Side-chain edits in a minibinder against a ribosomal-protein-alanine N-acetyltransferase

The target is ribosomal-protein-alanine N-acetyltransferase from a Chloroflexota bacterium: MTPRLLLRPMTLNDLDDVANLDGRAFGESGWSRRYFEGELTQSPISIFYVLADAQHRIMGYFGTWHVVDQLHLCTFAVDPDLQGHGFGALLLGCVIRLAQRLGCQLIQLEVRESNAVARSLYRSRGFTEEAIRPNLYANPREDGVLMGMPTPEQPQRLDRSSWSRFDARWPAGLMLRWDDRRGQLEERWPVR

The starting binder has 63 residues: MTIEELYNKLEALAEKGDPDDAEIFNSLLKQLVEKIKKEPDAAVKDYIKGVFRVTFAFIPSFQ

In silico complex, binder last:
């Protein structure tokens, strides 16, 4: 297990690896490389990040849409081989910090109605269920649940690690380190 | 175009769901977002939710 993680903007060079991870996480429900490319090159609202190790292997990613004072989490995955180690909670915390940096008042997402585990996790973080999106998901077809939360006013701490102070280089990345002896994630500043 | 006219065109493109419309869709989306930014009215905030809805609907890969 590498002791260092880097959260940085997704680039076109990441897309083969991201699409591969997405396919392993979601199967036929995943996004194609072409959809990721469109989000990175054409969308006026997209902000996409990858979590990478010291060897630049993609461990997870998230994608968001930002409009004025709202941030929408539109895609989110951790490498299936790495699940159960807190990386999902780390990435969600990073989404919340992105919302704080952007001055957003609200964070929203959708989740499969059947995904009780994820819905419970989101509720525990302050998300509430706002609406049903009929037949939002495919393979299998399923309703989605729209959830939202007010953006917290204070920076969220991740696994007892301190977040760095305001970083004007936030789009450039944030260095994170995994402490293998303690099974904890340490956040390190600066990156790039 | 007005905010309503832009939103209606985006909604129509999303219902059609043609990937070849992506460039036009994103151009109109940019115009709508810029107009929303200029309007401080609480009633305009409903269009922010509309932006997410039409963007979600245009991207059919939520499979």
């Amino acid at each position: 297990m590498t002791p260092r993680l880097l959260l940085r903007p997704m680039t076109l060079n990441d897309l083969d690896d991201v699409a591969n991870l997405d396919g392993r996480a979601f199967g036929e429900s995943g996004w194609s490389r072409r959809y990721f490319e469109g989000e990175l090159t054409q969308s006026p609202i997209s902000i996409f990040y990858v979590l990478a190790d010291a060897q630049h292997r993609i461990m997870g990613y998230f994608g968001t849409w930002h409009v004025v004072d709202q941030l929408h989490l539109c895609t989110f995955a951790v490498d299936p081989d790495l699940q159960g180690h807190g990386f999902g909670a780390l990435l969600l915390g990073c989404v919340i910090r992105l919302a704080q940096r952007l001055g957003c008042q609200l964070i929203q997402l959708e989740v499969r109605e059947s995904n009780a585990v994820a819905r419970s996790l989101y509720r525990s973080r302050g998300f509430t269920e706002e609406a049903i999106r009929p037949n939002l998901y495919a393979n299998p077809r399923e309703d989605g649940v729209l959830m939202g939360m007010p953006t917290p006013e204070q920076p969220q701490r991740l696994d007892r690690s301190s977040w760095s102070r305001f970083d004007a280089r936030w789009p450039a990345g944030l260095m994170l380190r995994w402490d293998d002896r303690r099974g904890q994630l340490e956040e390190r500043w600066p990156v790039r | 175009m007005t905010i309503e006219e832009l939103y209606n065109k985006l909604e129509a493109l999303a219902e059609k769901g043609d990937p070849d419309d992506a460039e036009i869709f994103n151009s109109l989306l940019k115009q709508l977002v810029e107009k929303i930014k200029k309007e401080p009215d609480a009633a305009v905030k409903d269009y922010i939710k509309g932006v997410f809805r039409v963007t979600f609907a245009f991207i059919p890969s939520f499979q």

The target's site combines a strand surface (W65, V67, Q70, H72), helical residues (R34, Y35, Q42) and loops bearing W31, P44, I45, V68, D69 and L136. Binder helix 2 lies against the P44 loop, while helix 3 crosses the strands toward target W31. All structures and binding changes here are computed predictions, not measurements. Each mutant is compared with the parent sequence, meaning the best design so far.

1. With N26→V/F52→T/F56→M introduced, predicted affinity for the target falls. In the parent, binder N26 meets target Q42 and P44, and both phenylalanines rest on target W65. The mutant has no reliable pose. Lost aromatic packing is a plausible cause, but the three effects cannot be separated.

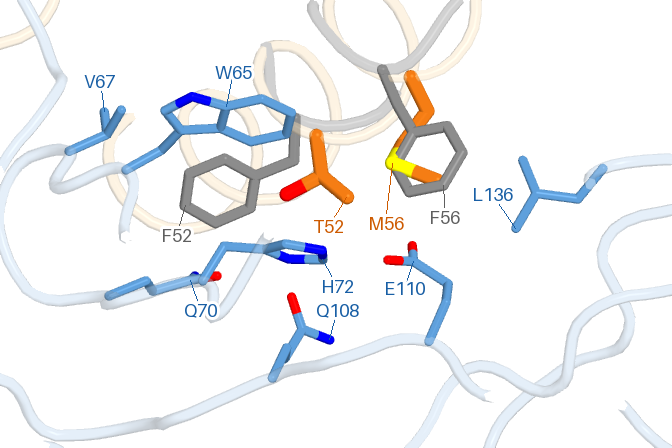
F52→T/F56→M on the parent's pose near target W65, V67 and L136, with old side chains gray, new ones orange and target residues blue. Throughout, dashed lines are the polar contacts of just the one model drawn; the text goes by what most predictions agree on, which may be fewer bonds.

2. The predicted affinity of the K37→E mutant, set against the parent sequence, comes out far behind. Binder K37, in helix 2, only grazes target V68, yet the mutant cannot be placed confidently. Repulsion from target D69 is conceivable, although no contact shows it.

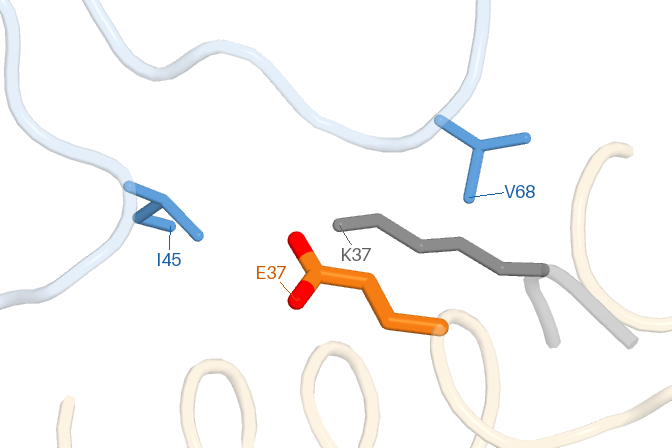
K37→E beside target I45 and V68.

3. K37→L, compared with the parent sequence, is predicted to reduce affinity greatly. The pose is again uncertain. Since a neutral replacement also fares badly, repulsion alone cannot explain this position. Lysine's positive charge may matter in a way its slight contact does not reveal.

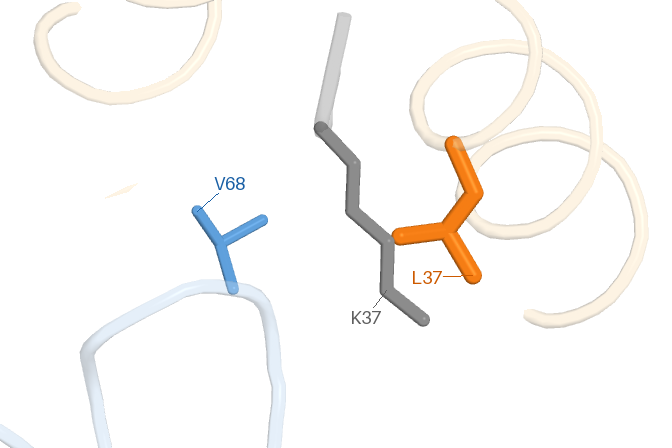
K37→L beside target V68.

4. With S61→Y introduced, modelled affinity falls sharply. Binder S61, late in helix 3, hydrogen-bonds to target W31 and sits against it. Tyrosine keeps a hydroxyl but carries it on a large ring, probably too bulky here, and no dependable pose results.

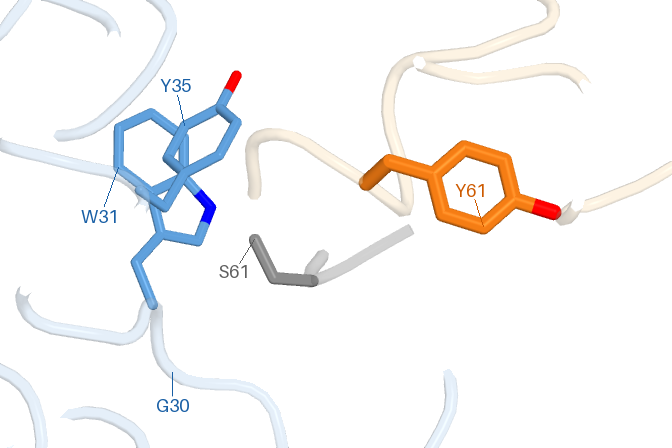
S61→Y near target G30, W31 and Y35.

5. The computed affinity of the F52→E mutant comes out far behind the parent's. Binder F52 lies across target W65, V67, Q70 and H72. Glutamate leaves the pose unresolved, presumably because it puts a charge, costly to bury, where an aromatic ring fits.

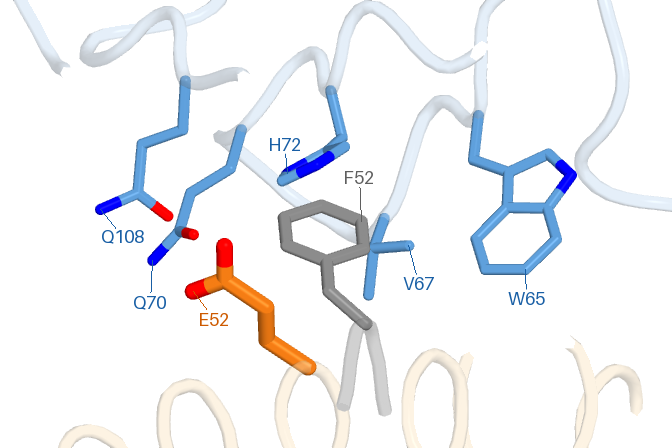
F52→E among target W65, V67, Q70 and H72.

6. L29→Y is predicted to weaken binding greatly. Binder L29, in helix 2, makes nonpolar contact with target P44 and I45. The mutant has no convincing placement, suggesting that this patch accommodates leucine better than a larger ring with a polar tip.

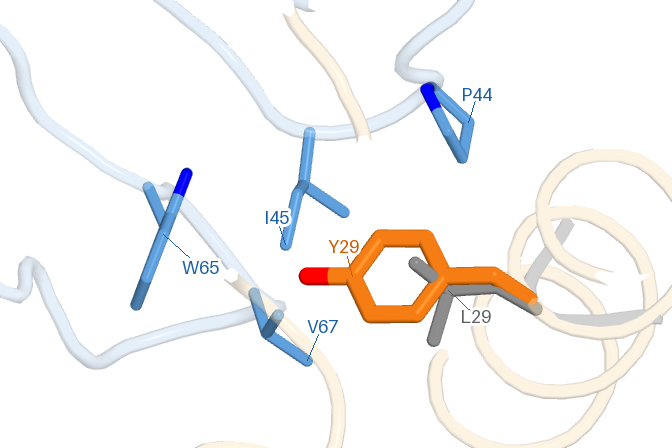
L29→Y on the parent's pose near target P44, I45, W65 and V67.

7. With N26→S introduced, expected affinity falls. The pose becomes uncertain, and serine may be too short to replace asparagine against target Q42 and P44. The valine in mutant 1 also has less reach.

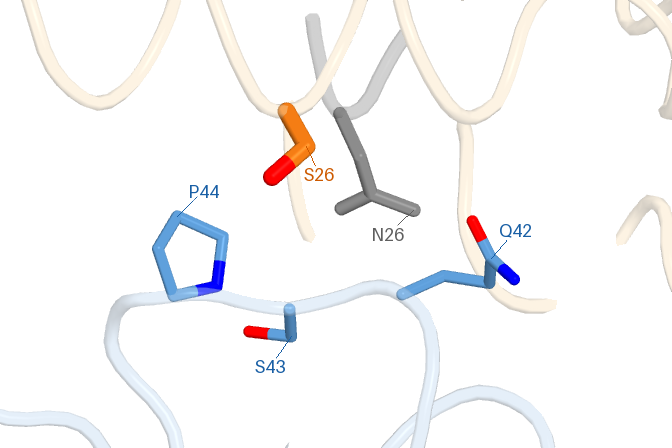
N26→S beside target Q42, S43 and P44.

8. The predicted affinity of the K30→G mutant, set against the parent sequence, comes out ahead. The binder's lysine presses on target P44, whereas glycine scarcely reaches it. Glycine usually destabilizes a helix, so the gain may reflect relief of crowding between helix 2 and the loop. The edit is carried forward.

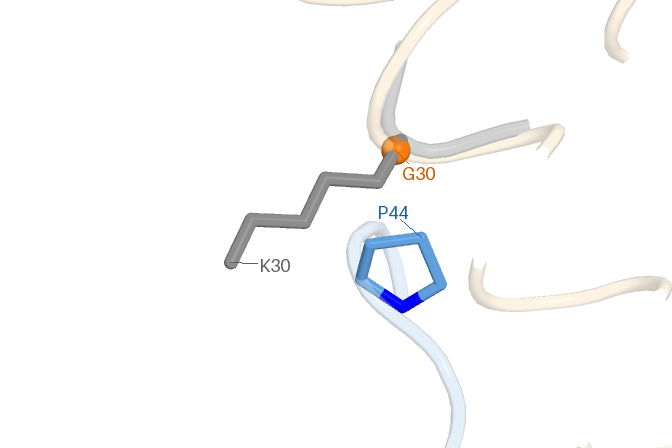
K30→G beside target P44.

9. I48→M/K49→E/S61→P is predicted to reduce affinity greatly. In the parent, binder I48 nestles against target V67, V68 and Q70, while binder K49 and S61 make only glancing contacts. No trustworthy pose remains. Proline may distort helix 3, but the altered packing or reversed charge could also be responsible.

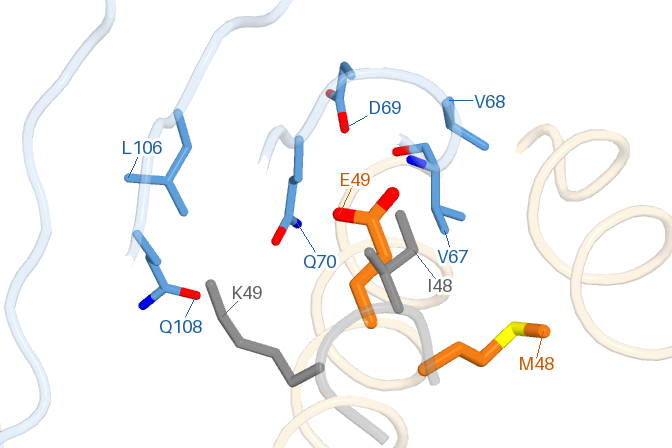
I48→M/K49→E on the parent's pose near target V67, V68, Q70 and Q108.

10. With G30→Y introduced, modelled affinity drops steeply. Binder G30 leaves room for target P44, and with tyrosine the binder has no well-defined placement. Glycine outranks both lysine and tyrosine, which supports the inference that space here is tight.

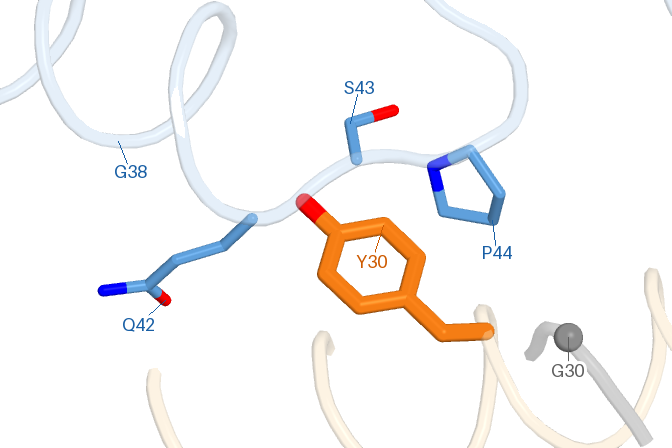
Binder G30→Y near target Q42, S43 and P44.

11. The computed affinity of the I36→L mutant comes out far ahead of the parent's. Either side chain, in helix 2, merely brushes target V68, so local contacts do not explain the gain. Leucine may favor the helix or adjust the binder's core. Elsewhere, binder P60 gains contact with target W31 as binder I59 loses it, and binder S61 hydrogen-bonds to the backbone of target S29. The edit is kept.

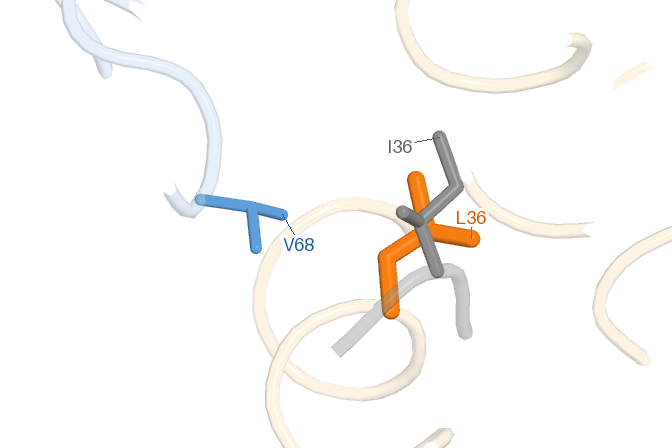
I36→L beside target V68.

12. F52→D, compared with the parent sequence, is predicted to reduce affinity greatly. Aspartate removes the ring that covers target W65 and V67, and the pose is unresolved. As with glutamate, an acid seems ill suited to this largely nonpolar surface.

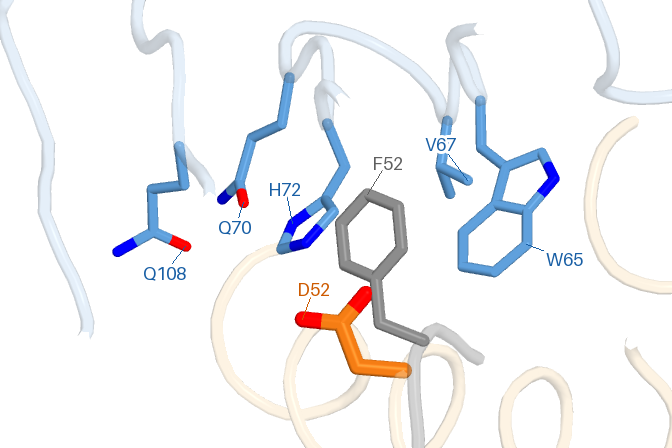
F52→D on the parent's pose among target W65, V67, Q70 and H72.

13. With K45→R/K49→Q/P60→Q introduced, predicted affinity rises. Neither lysine has a steady partner, but binder R45 forms a salt bridge with target D69, and binder Q49 hydrogen-bonds to target Q70 and Q108. Binder Q60 gives up proline's packing on target W31 and Y35, though it may suit helix 3 better. The pose shifts, pairing binder D20 with target R34 and breaking the bond from binder S61 to target S29. No single edit can take the credit, and all three are carried forward.

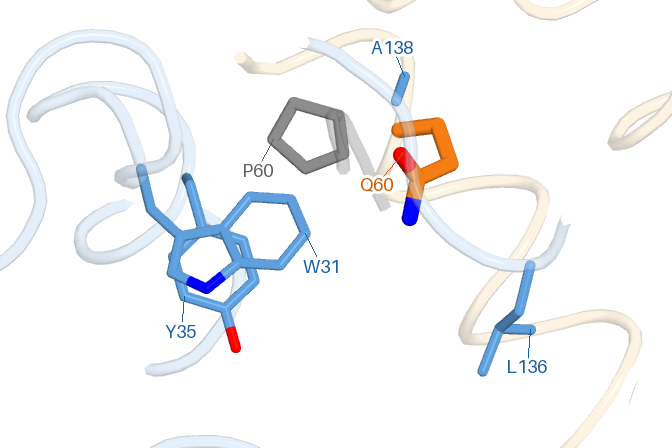
P60→Q near target W31, Y35, L136 and A138.

14. The expected affinity of the D41→K mutant comes out about even with the parent's. Binder D41, early in helix 3, has no lasting target contact. Lysine reaches target D69 but forms no salt bridge, so an added contact need not help. The parent keeps D41.

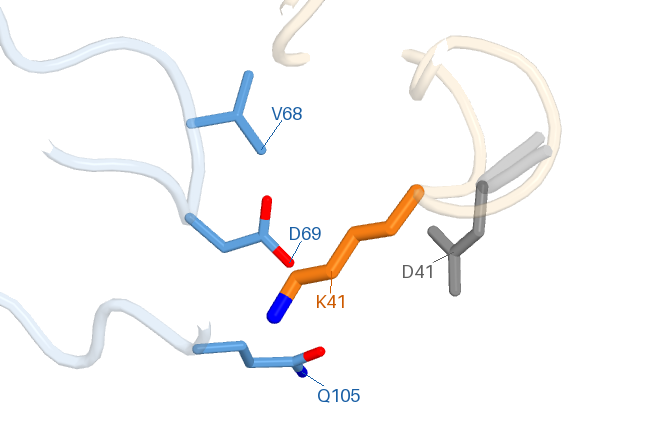
D41→K near target V68, D69 and Q105.

15. I48→L/F56→Y/F62→K is predicted to weaken binding greatly. Binder positions 48 and 56 keep their partners. Binder F62 lies against target R34 and Y35, with its backbone hydrogen-bonded to target S32, whereas lysine retains only the Y35 contact. The salt bridge from binder D20 also disappears. Position 62 changes most visibly, but its effect is not isolated.

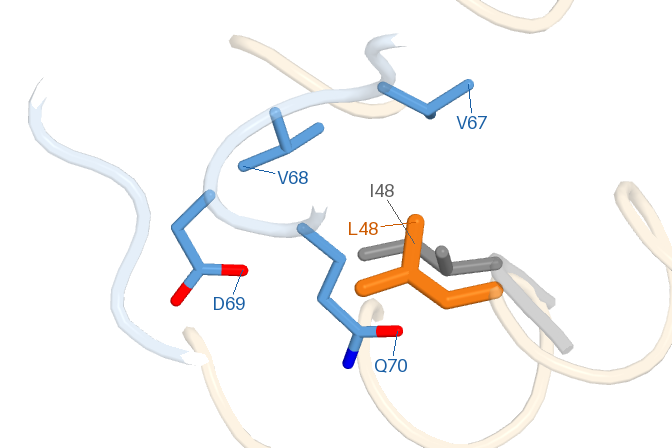
I48→L beside target V67, V68, D69 and Q70.

16. With N26→Q/L29→F/Q63→W introduced, computed affinity falls sharply. Binder Q26 hydrogen-bonds to the backbone of target Q42, and binder F29 stays on target P44 and I45. The binder's last residue leaves target S29 and W31 for R34, G38 and Q42. In the shifted pose, binder D20, V33 and F56 lose target R34, V67 and L136 respectively, which may outweigh the new contacts.

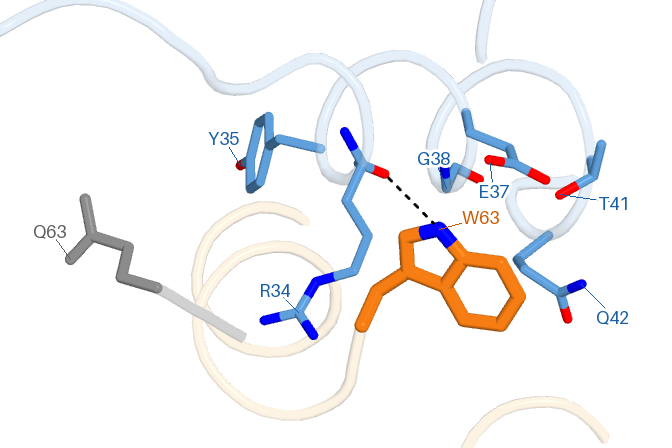
Q63→W near target R34, G38 and Q42, with the parent laid onto the mutant's pose.

17. The modelled affinity of the R45→W/F52→R/I59→Q mutant comes out far behind the parent's. Binder W45 forfeits the salt bridge to target D69. Binder R52 pairs with target E110 but abandons target W65 and V67 and approaches the like charge of target R133. Binder Q59 keeps isoleucine's partners and adds hydrogen bonds to target Y35 and E39. The new polar contacts apparently cannot offset the combined losses.

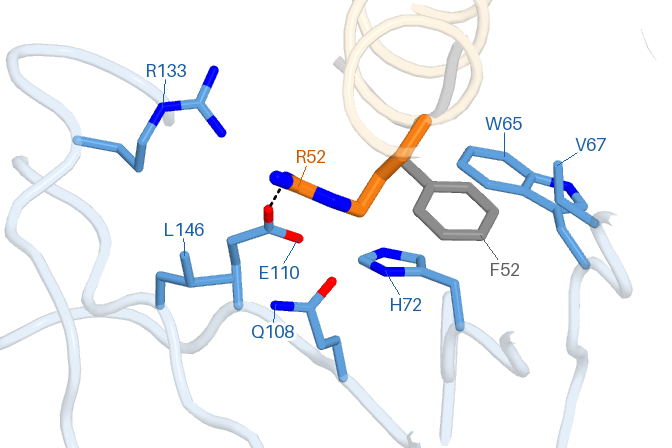
F52→R among target W65, V67, H72, E110 and R133.

18. F56→Y, compared with the parent sequence, is predicted to reduce affinity. The ring stays on target W65 and L136 but loses Y137, and binder Q63 loses its hydrogen bond to target S29. The added hydroxyl may fit poorly among these largely nonpolar neighbors. The larger drop in mutant 15 suggests that its other edits add a cost.

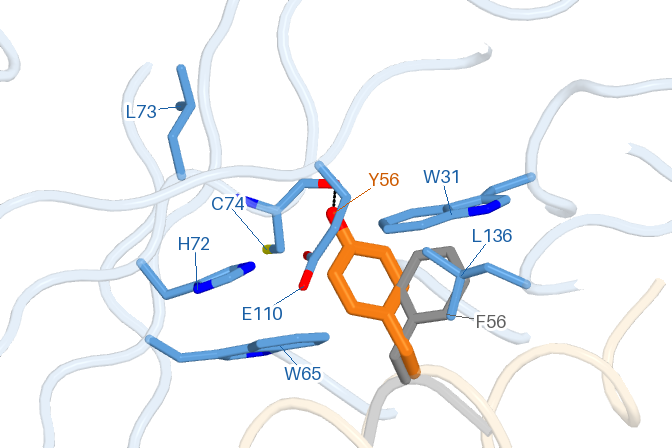
F56→Y near target W31, W65, H72 and L136.

The best design overall is mutant 13, which carries K30→G/I36→L/K45→R/K49→Q/P60→Q and is predicted to bind far better than the start, with a confidently modelled interface: MTIEELYNKLEALAEKGDPDDAEIFNSLLGQLVEKLKKEPDAAVRDYIQGVFRVTFAFIQSFQ

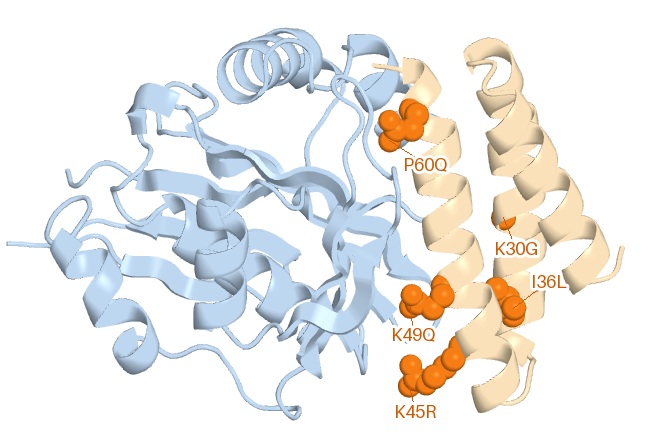
The final complex, with the target pale blue, the binder pale orange and side chains that differ from the start as orange spheres.

The predictions favor a nonpolar face on binder helix 3: I48 against target V67 and V68, phenylalanines at 52 and 56 around target W65, and I59 and F62 against target Y35. Polar pairs border this face, joining binder R45 to target D69, binder Q49 to target Q70 and Q108, and binder D20 to target R34, although none is tested alone. On helix 2, they favor N26, L29 and glycine at 30 facing the target's P44 loop. Leucine at 36 and lysine at 37 are strongly preferred despite little direct contact.

The binder changes they disfavor are a charge at 52, tyrosine at 29, 30, 56 or 61, serine at 26, and glutamate or leucine at 37. New hydrogen bonds also appear to be a poor trade when they come with the loss of packing on target W65 or V67.